The target is a Schlafen AlbA-2 domain-containing protein.

Target sequence: MVSIVTLDDIAKLRESSEVECKLAQGRDGKGQLPDDIWESYSAFANTEGGDILLGLKELEDESYQLAGIENTEKVIDELWQGLNNKTVTNANLIPKNWIKVVTIAGKNIIHILVPKAAPSQKPIYIKSDPLKGTYVRLGSADMQQDAITVSRLLAEQGQIIDAGLV

Starting minibinder sequence: QEEEDAQQEALFAGFGSKDEYVEYIEEKLSLIQGLIDNASSEEVRAEIEEPYEFMKSRLDRFLARHQ

Here is the predicted structure of the unmutated complex.
Amino acid sequence: MVSIVTLDDIAKLRESSEVECKLAQGRDGKGQLPDDIWESYSAFANTEGGDILLGLKELEDESYQLAGIENTEKVIDELWQGLNNKTVTNANLIPKNWIKVVTIAGKNIIHILVPKAAPSQKPIYIKSDPLKGTYVRLGSADMQQDAITVSRLLAEQGQIIDAGLV
Amino acid sequence: QEEEDAQQEALFAGFGSKDEYVEYIEEKLSLIQGLIDNASSEEVRAEIEEPYEFMKSRLDRFLARHQ
């Protein structure tokens, strides 16, 4: 879990195996959920979890500039609708209160904490497509999982008892 | 084998019916069949077929126990 409260926190921020940052301004500049957020959700869920920060612009030196989101409610609604739509992703692992608006220097960003999926929940995939829609986090990149590993994860779902499911 | 069957029965206990459990497992088999059908090589297909056959065998044993 990364703590982002001040401009100094943003100035030190770099993408990692546990942190992903994205713009979310949309065409009208008011706010739109970035399309590639689902790859990052899948990747974090399938690996070790992580933080997604919306409203940051990546600079040439791989640092981040506070861009902000004018209509955070719209972006959060889009995220929540997608998380609970099985054609977008096969399961929502994120409690609603793990999606937060953070105000820094008069601008708003959205902080999303993605938990690691339990073994019985893997694979977390997108677009109703386990083959092409299962991602894992490798360094700061979201990478497609290979078909052999996906097949083993699906088979293991049929035999794993998650202590949290009792 | 008995340990695997016991684990399967414990998982089944979390479902509301035999039909619901079987549908859950058959959905997984159908997804894996799609991976088999789209395998890029014979070597990849053989690797995917192993977990398929494992899961199918466990389902067949379950059905035999719950006739």

Every structure and every change in binding described here is a prediction, not a measurement.

## Variant 1: E50W/M55F

E50W/M55F is predicted to make the binder less potent than the starting design. Both positions lie in binder helix 3, where Glu50 grazes target Arg152 and Met55 rests on target Ala155. The variant cannot be placed reliably on the target, so its contacts are unknown. Bulky rings may fit here less easily than the flexible side chains they replace.

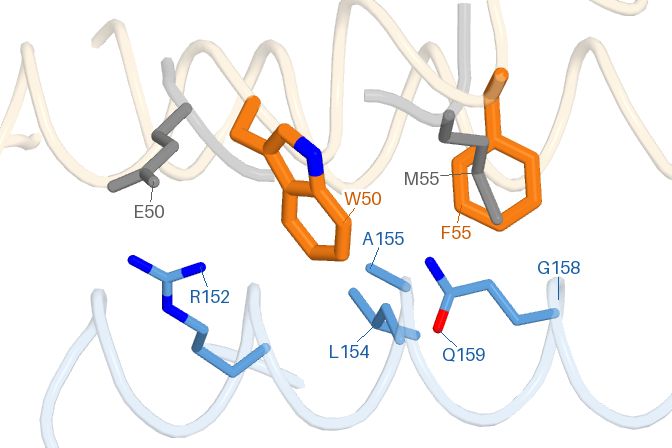
E50W/M55F near target Arg152 and Ala155, with old side chains in gray, new ones in orange and target residues in blue. The close-ups each come from a single predicted structure, whose polar contacts are dashed; the text follows the consensus of the predictions, so the two can differ.

## Variant 2: V44L/M55H

With V44L/M55H, predicted affinity falls far below that of the starting design. In binder helix 3, Val44 meets target Ile148 and Met55 meets target Ala155. No dependable complex emerges after the change. A polar histidine may be a poor partner for alanine's methyl group, although the leucine could also contribute.

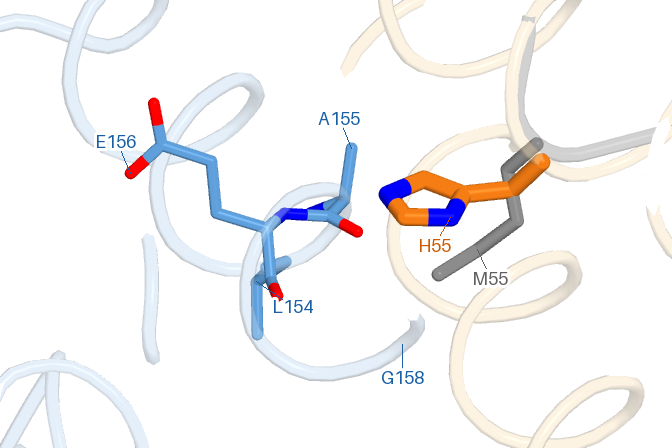
M55H overlaid on the earlier pose, near target Leu154, Ala155 and Glu156.

## Variant 3: L11E/I32E

Carrying L11E/I32E, the binder forms a much weaker modelled interaction than the starting design. Leu11 in binder helix 1 lies against target Gly158 and Gln159, while Ile32 in helix 2 covers target Ser151, Leu154 and Ala155. The new arrangement is uncertain, but burying a carboxylate on the largely nonpolar patch under position 32 would probably be costly.

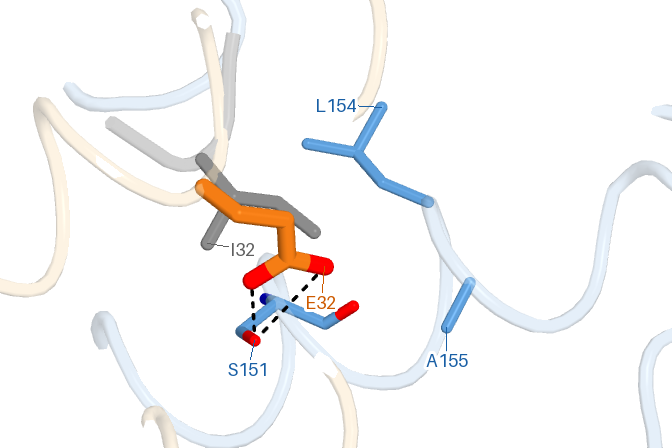
I32E beside target Ser151, Leu154 and Ala155.

## Variant 4: P51E/M55T

Computed binding strength for P51E/M55T is lower than for the starting design. Binder Pro51 sits against target Ser151 and Arg152, one helical turn from binder Met55. Glutamate might in principle pair with that arginine, but no trustworthy structure supports this. Threonine may also be too short to replace methionine against target Ala155.

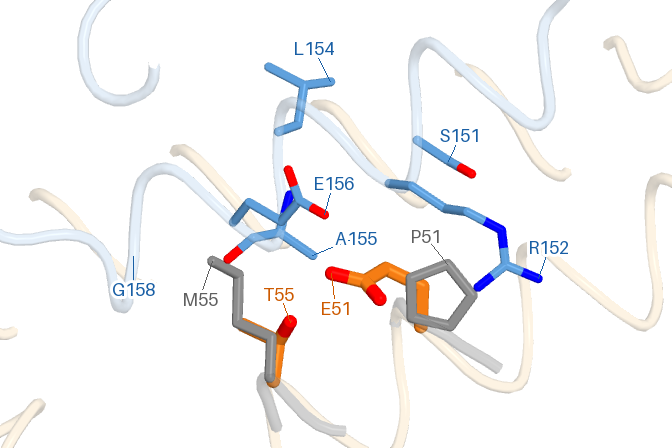
P51E/M55T superimposed on the earlier pose, with target Ser151, Arg152 and Ala155.

## Variant 5: L11I/Y21F

For L11I/Y21F, the affinity prediction is a decline from the starting design. Binder Leu11 contacts target Gly158 and Gln159, and Tyr21 in binder helix 2 just reaches the same glycine. Both substitutions are conservative, moving a branch point and removing a hydroxyl. The variant's placement is unresolved, and the old contacts do not explain the loss.

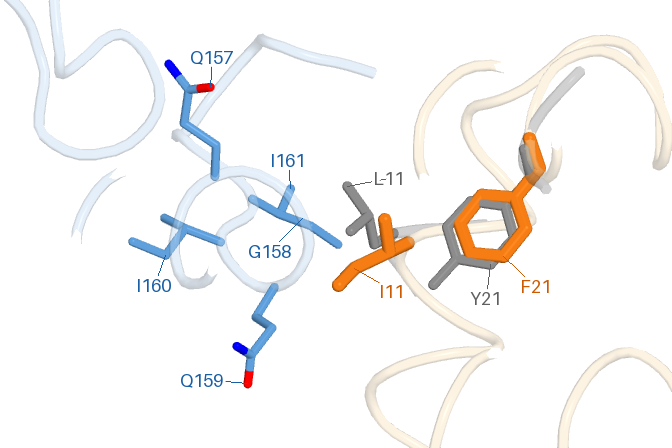
L11I/Y21F near target Gln157, Gly158 and Gln159.

## Variant 6: P51N/F54Y

Checked in silico, P51N/F54Y looks like an upgrade on the starting design, and both substitutions are carried forward. In binder helix 3, Asn51 keeps proline's contacts with target Ser151 and Arg152 and adds a hydrogen bond to the serine. Binder Phe54 lies against target Gln159, whereas Tyr54 only brushes target Ala155.

The whole binder also shifts. Its Leu11 reaches target Ser120, its Lys28 meets target Leu154, and its Tyr24 moves a hydrogen bond from the backbone of target Gln157 to that of Ser120. The salt bridge from binder Glu47 to target Arg152 is lost. Replacing proline restores a backbone NH and may steady the helix, but neither substitution is tested alone.

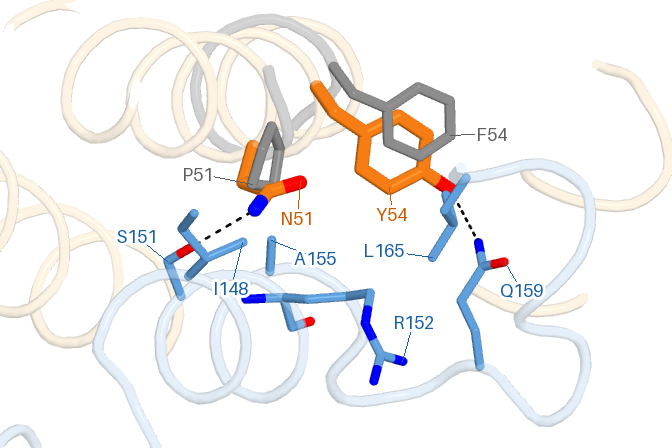
P51N/F54Y with target Ser151, Arg152, Ala155 and Gln159.

## Variant 7: L11R/V44A

L11R/V44A is expected to leave the binder far less potent than the best design so far. Beforehand, binder Leu11 touches target Ser120 and binder Val44 touches target Ile148; afterward, the binding geometry is unclear. Alanine offers the isoleucine less nonpolar surface, and arginine puts a charge in place of a hydrophobic contact. Either could matter.

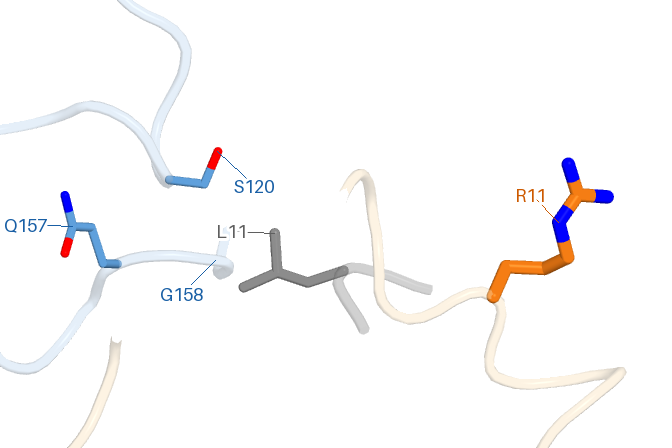
L11R laid onto the earlier pose, near target Ser120, Gln157 and Gly158.

## Variant 8: V22I/N51P

With V22I/N51P, computed affinity drops sharply relative to the best design so far. Val22 in binder helix 2 has no lasting target contact, whereas binder Asn51 engages target Ser151 and Arg152. Returning proline to helix 3 is therefore the likelier cause, perhaps by distorting it. Without a reliable structure or a separate test of V22I, this remains an inference.

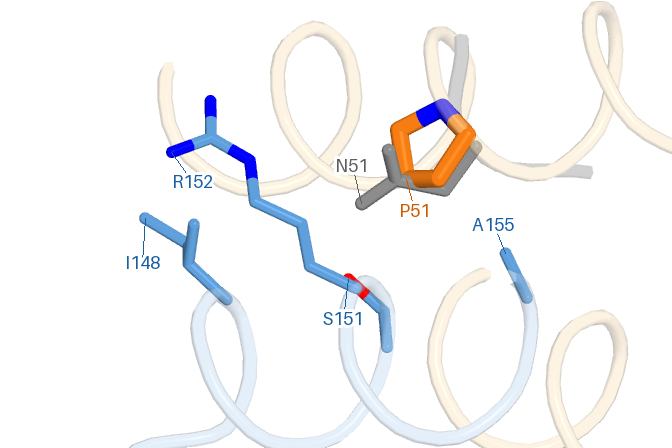
N51P beside target Ser151 and Arg152.

## Variant 9: N51T/R58E

Carrying N51T/R58E, the binder is predicted to interact more weakly than the best design so far. Binder Thr51 still touches target Ser151 but loses the hydrogen bond and the contact with target Arg152. Farther along helix 3, Glu58 meets target Gly158, replacing arginine's glancing contact with target Ala155.

Binder Glu47 regains its salt bridge and Tyr54 bonds to the backbone of target Gly158. However, binder Leu11 moves from target Ser120 to Gln157, and binder Ile32 leaves target Ala155. New polar contacts apparently need not make up for lost ones.

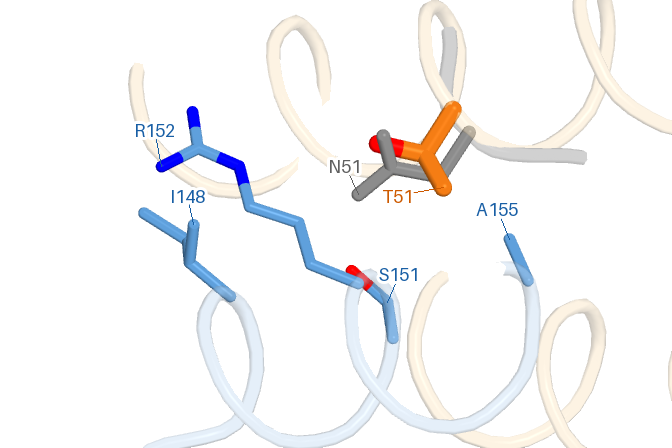
N51T facing target Ser151, Arg152 and Ala155.

## Variant 10: N51E/R58I

Predicted binding strength for N51E/R58I is far lower than for the best design so far. Binder Asn51 hydrogen-bonds to target Ser151, while binder Arg58 only skims target Ala155. Their replacements cannot be located with confidence. Both variants containing Glu51 fare poorly, suggesting that a negative charge is unwelcome despite nearby target Arg152, though each carries another substitution.

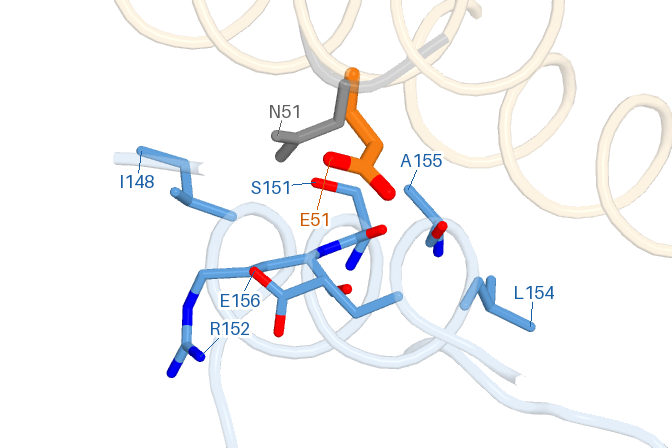
N51E overlaid on the earlier pose, near target Ser151, Arg152 and Ala155.

## Variant 11: E4T/I32R

For E4T/I32R, the affinity prediction is a steep decline from the best design so far. Glu4 in binder helix 1 makes no consistent contact, but binder Ile32 sits on target Leu154 and Ala155. The model settles on no clear complex. Together with I32E, this suggests that the nonpolar patch tolerates neither sign of charge.

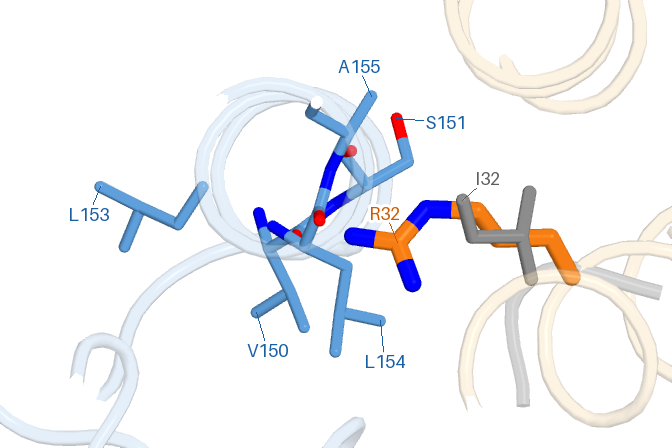
I32R superimposed on the earlier pose, with target Ser151, Leu154 and Ala155.

## Variant 12: L31N/L35P

In silico, L31N/L35P looks like a major downgrade from the best design so far. In binder helix 2, Leu31 contacts target Leu154, and Leu35 nestles against target Leu131, Val150 and Ser151. The variant has no credible placement. Asparagine makes this hydrophobic face more polar, and proline probably disrupts the helix that presents it.

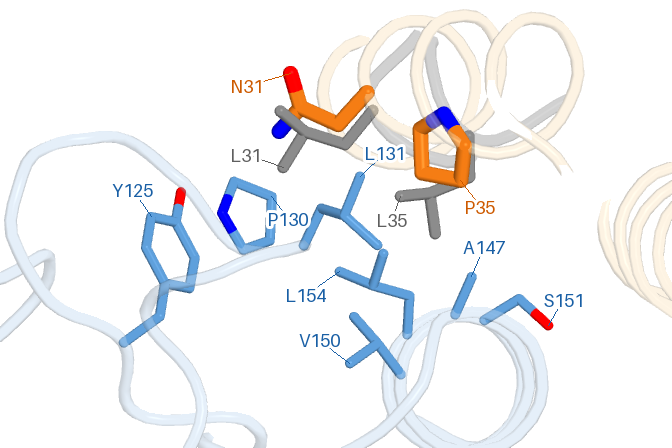
L31N/L35P laid onto the earlier pose, near target Leu131, Val150, Ser151 and Leu154.

## Variant 13: K28R/V44I

K28R/V44I is predicted to make the binder far more potent than the best design so far, and both substitutions are kept. In binder helix 2, Arg28 retains lysine's contact with target Leu154 and adds hydrogen bonds to the backbone of target Ser120, Lys122, Leu153 and Leu154. Its broad guanidinium group can donate to several carbonyls at once, which suits this site.

Binder Ile44 meets target Ile148 as valine does, with a slightly larger side chain, and binder Met55 gains contact with target Glu156. The arginine network is the most visible explanation, but its share is not isolated.

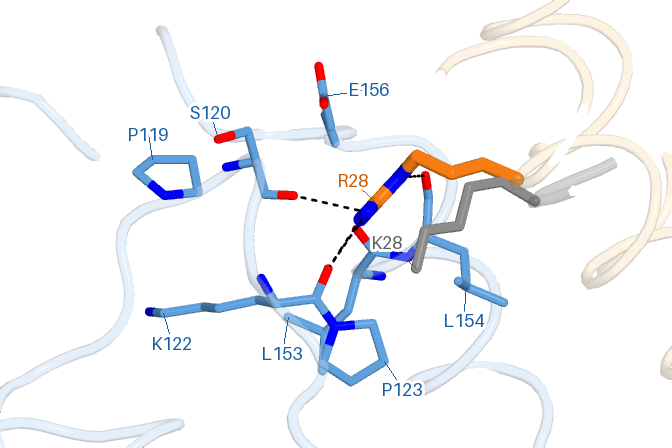
K28R among target Ser120, Lys122, Leu153 and Leu154.

## Variant 14: Y24R/L31W

With Y24R/L31W, modelled affinity is greatly decreased relative to the best design so far. In binder helix 2, Tyr24 now lies against target Ser120 and Glu156 and hydrogen-bonds to the glutamate. Arg24 exchanges all this for a bond to the serine's backbone. Binder Trp31 keeps leucine's contact with target Leu154 and also reaches target Pro130. Losing the ring at 24 may outweigh that gain, or tryptophan may be too bulky.

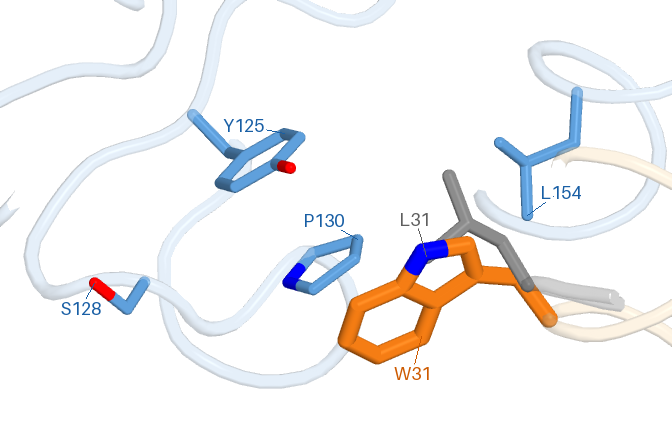
L31W beside target Pro130 and Leu154.

## Variant 15: L11Y/I48T

Carrying L11Y/I48T, the binder forms a weaker predicted interaction than the best design so far. Ile48 in binder helix 3 spans target Ala147, Ile148 and Ser151, whereas the smaller, polar threonine keeps only the serine. Binder Tyr11 trades leucine's contact with target Ser120 for faint ones with target Pro119 and Glu156. Looser packing at both sites plausibly explains the result.

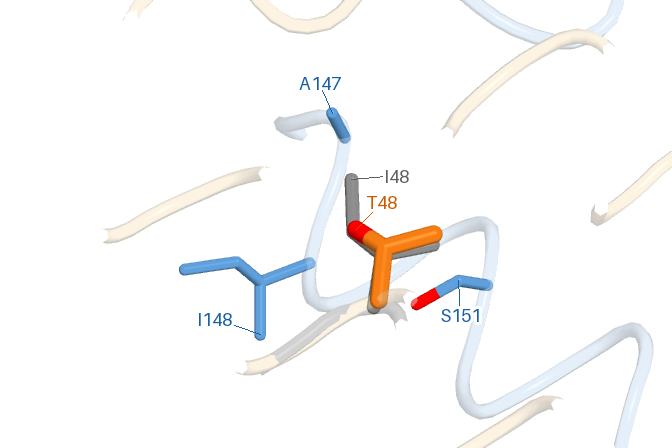
I48T near target Ala147, Ile148 and Ser151.

## Variant 16: Y24H/N38K

Computed binding strength for Y24H/N38K is higher than for the best design so far, and both helix 2 substitutions are carried forward. Binder His24 preserves tyrosine's contact with target Ser120 and its hydrogen bond to target Glu156. Binder Lys38 lightly touches target Leu131, where asparagine has no regular partner.

Binder Arg28 also gains a salt bridge to target Glu156, while binder Met55 loses contact with target Leu154. The smaller ring at 24 may leave room for that bridge, although Lys38 could contribute too.

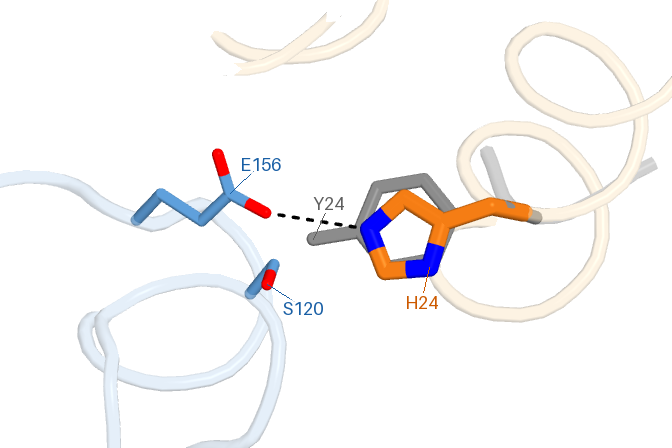
Y24H with target Ser120 and Glu156.

## Variant 17: I32F/M55T

For I32F/M55T, the affinity prediction is a large decline from the best design so far. Binder Phe32 keeps target Leu154 and Ala155 and adds Ser151. Binder Thr55 scarcely reaches target Ala155, whereas methionine covers both Ala155 and Glu156.

Binder Ile48 also loses target Ala147 and Ile148, and binder Asn51 leaves target Arg152 while bonding to Gln157. A larger side chain on one helix and a shorter one on the next may unsettle their shared packing.

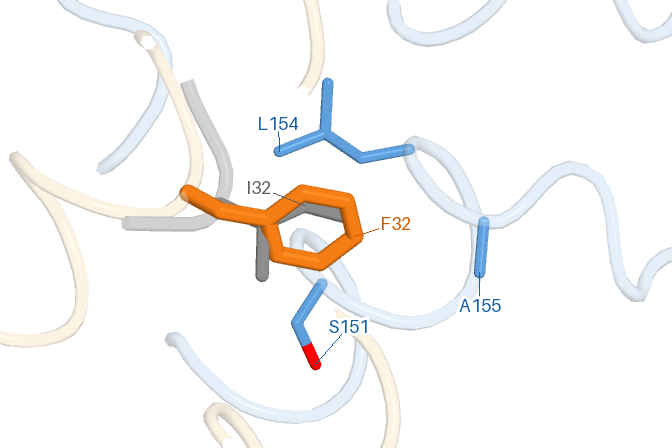
I32F against target Ser151, Leu154 and Ala155.

## Variant 18: N51A/M55L

Checked in silico, N51A/M55L looks about level with the best design so far, and it is not adopted. Binder Ala51 touches target Ser151 but gives up the hydrogen bond and the Arg152 contact. Binder Leu55 keeps target Ala155 but not Glu156. The salt bridge from binder Glu47 to target Arg152 returns and may compensate. The Asn51 hydrogen bond thus appears dispensable, at least in this combination.

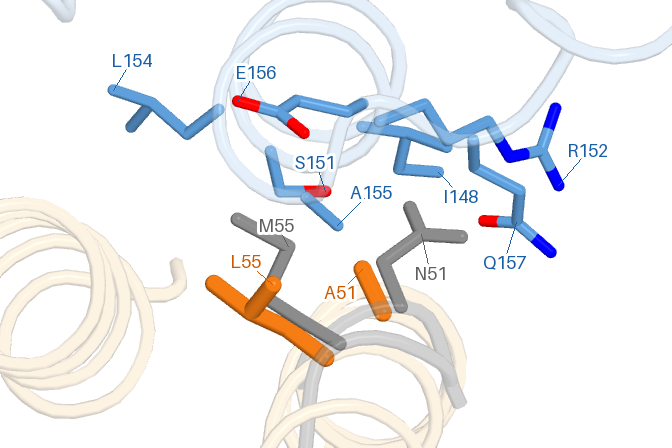
N51A/M55L near target Ser151, Arg152, Ala155 and Glu156.

## The resulting design

The best design overall is variant 16, which carries Y24H/K28R/N38K/V44I/P51N/F54Y. It is predicted to bind far better than the starting design, and its interface is modelled with confidence.

Final sequence: QEEEDAQQEALFAGFGSKDEYVEHIEERLSLIQGLIDKASSEEIRAEIEENYEYMKSRLDRFLARHQ

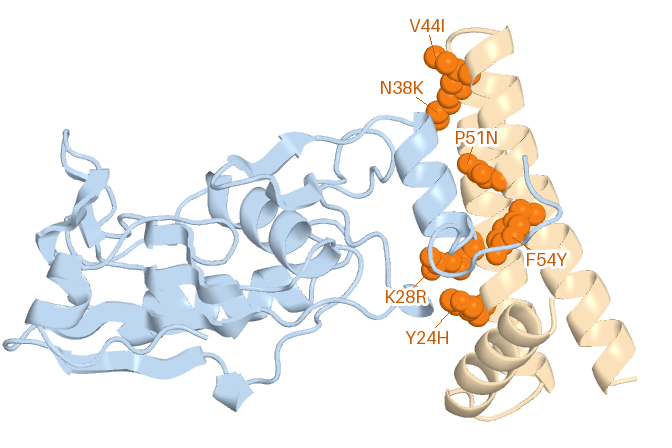
The final complex, with the target in pale blue, the binder in pale orange and side chains that differ from the start as orange spheres.

## What this target wants from a binder

The predictions favor a hydrophobic face on binder helices 2 and 3, laid along the target helix from Ala147 to Ala155. Binder Leu31, Ile32 and Leu35 together cover target Leu131, Val150, Ser151, Leu154 and Ala155, while binder Ile44 and Ile48 meet target Ile148. Medium-sized aliphatic side chains suit these positions. Methionine, or perhaps leucine, suits binder position 55 over target Ala155.

Beside this face, the predictions favor arginine at binder position 28, bonding to the target backbone and pairing with target Glu156. Position 24 does best with a ring that hydrogen-bonds to the same glutamate, such as histidine. Position 51 accepts asparagine or alanine against target Ser151.

Because substitutions come in pairs, the warnings about individual binder positions are inferences. The predictions disfavor charge at 32, large aromatics at 31 or 32, smaller side chains at 44 or 48, and threonine or rings at 55. They also argue against replacing Leu11, placing glutamate or threonine at 51, and putting proline in either contacting helix.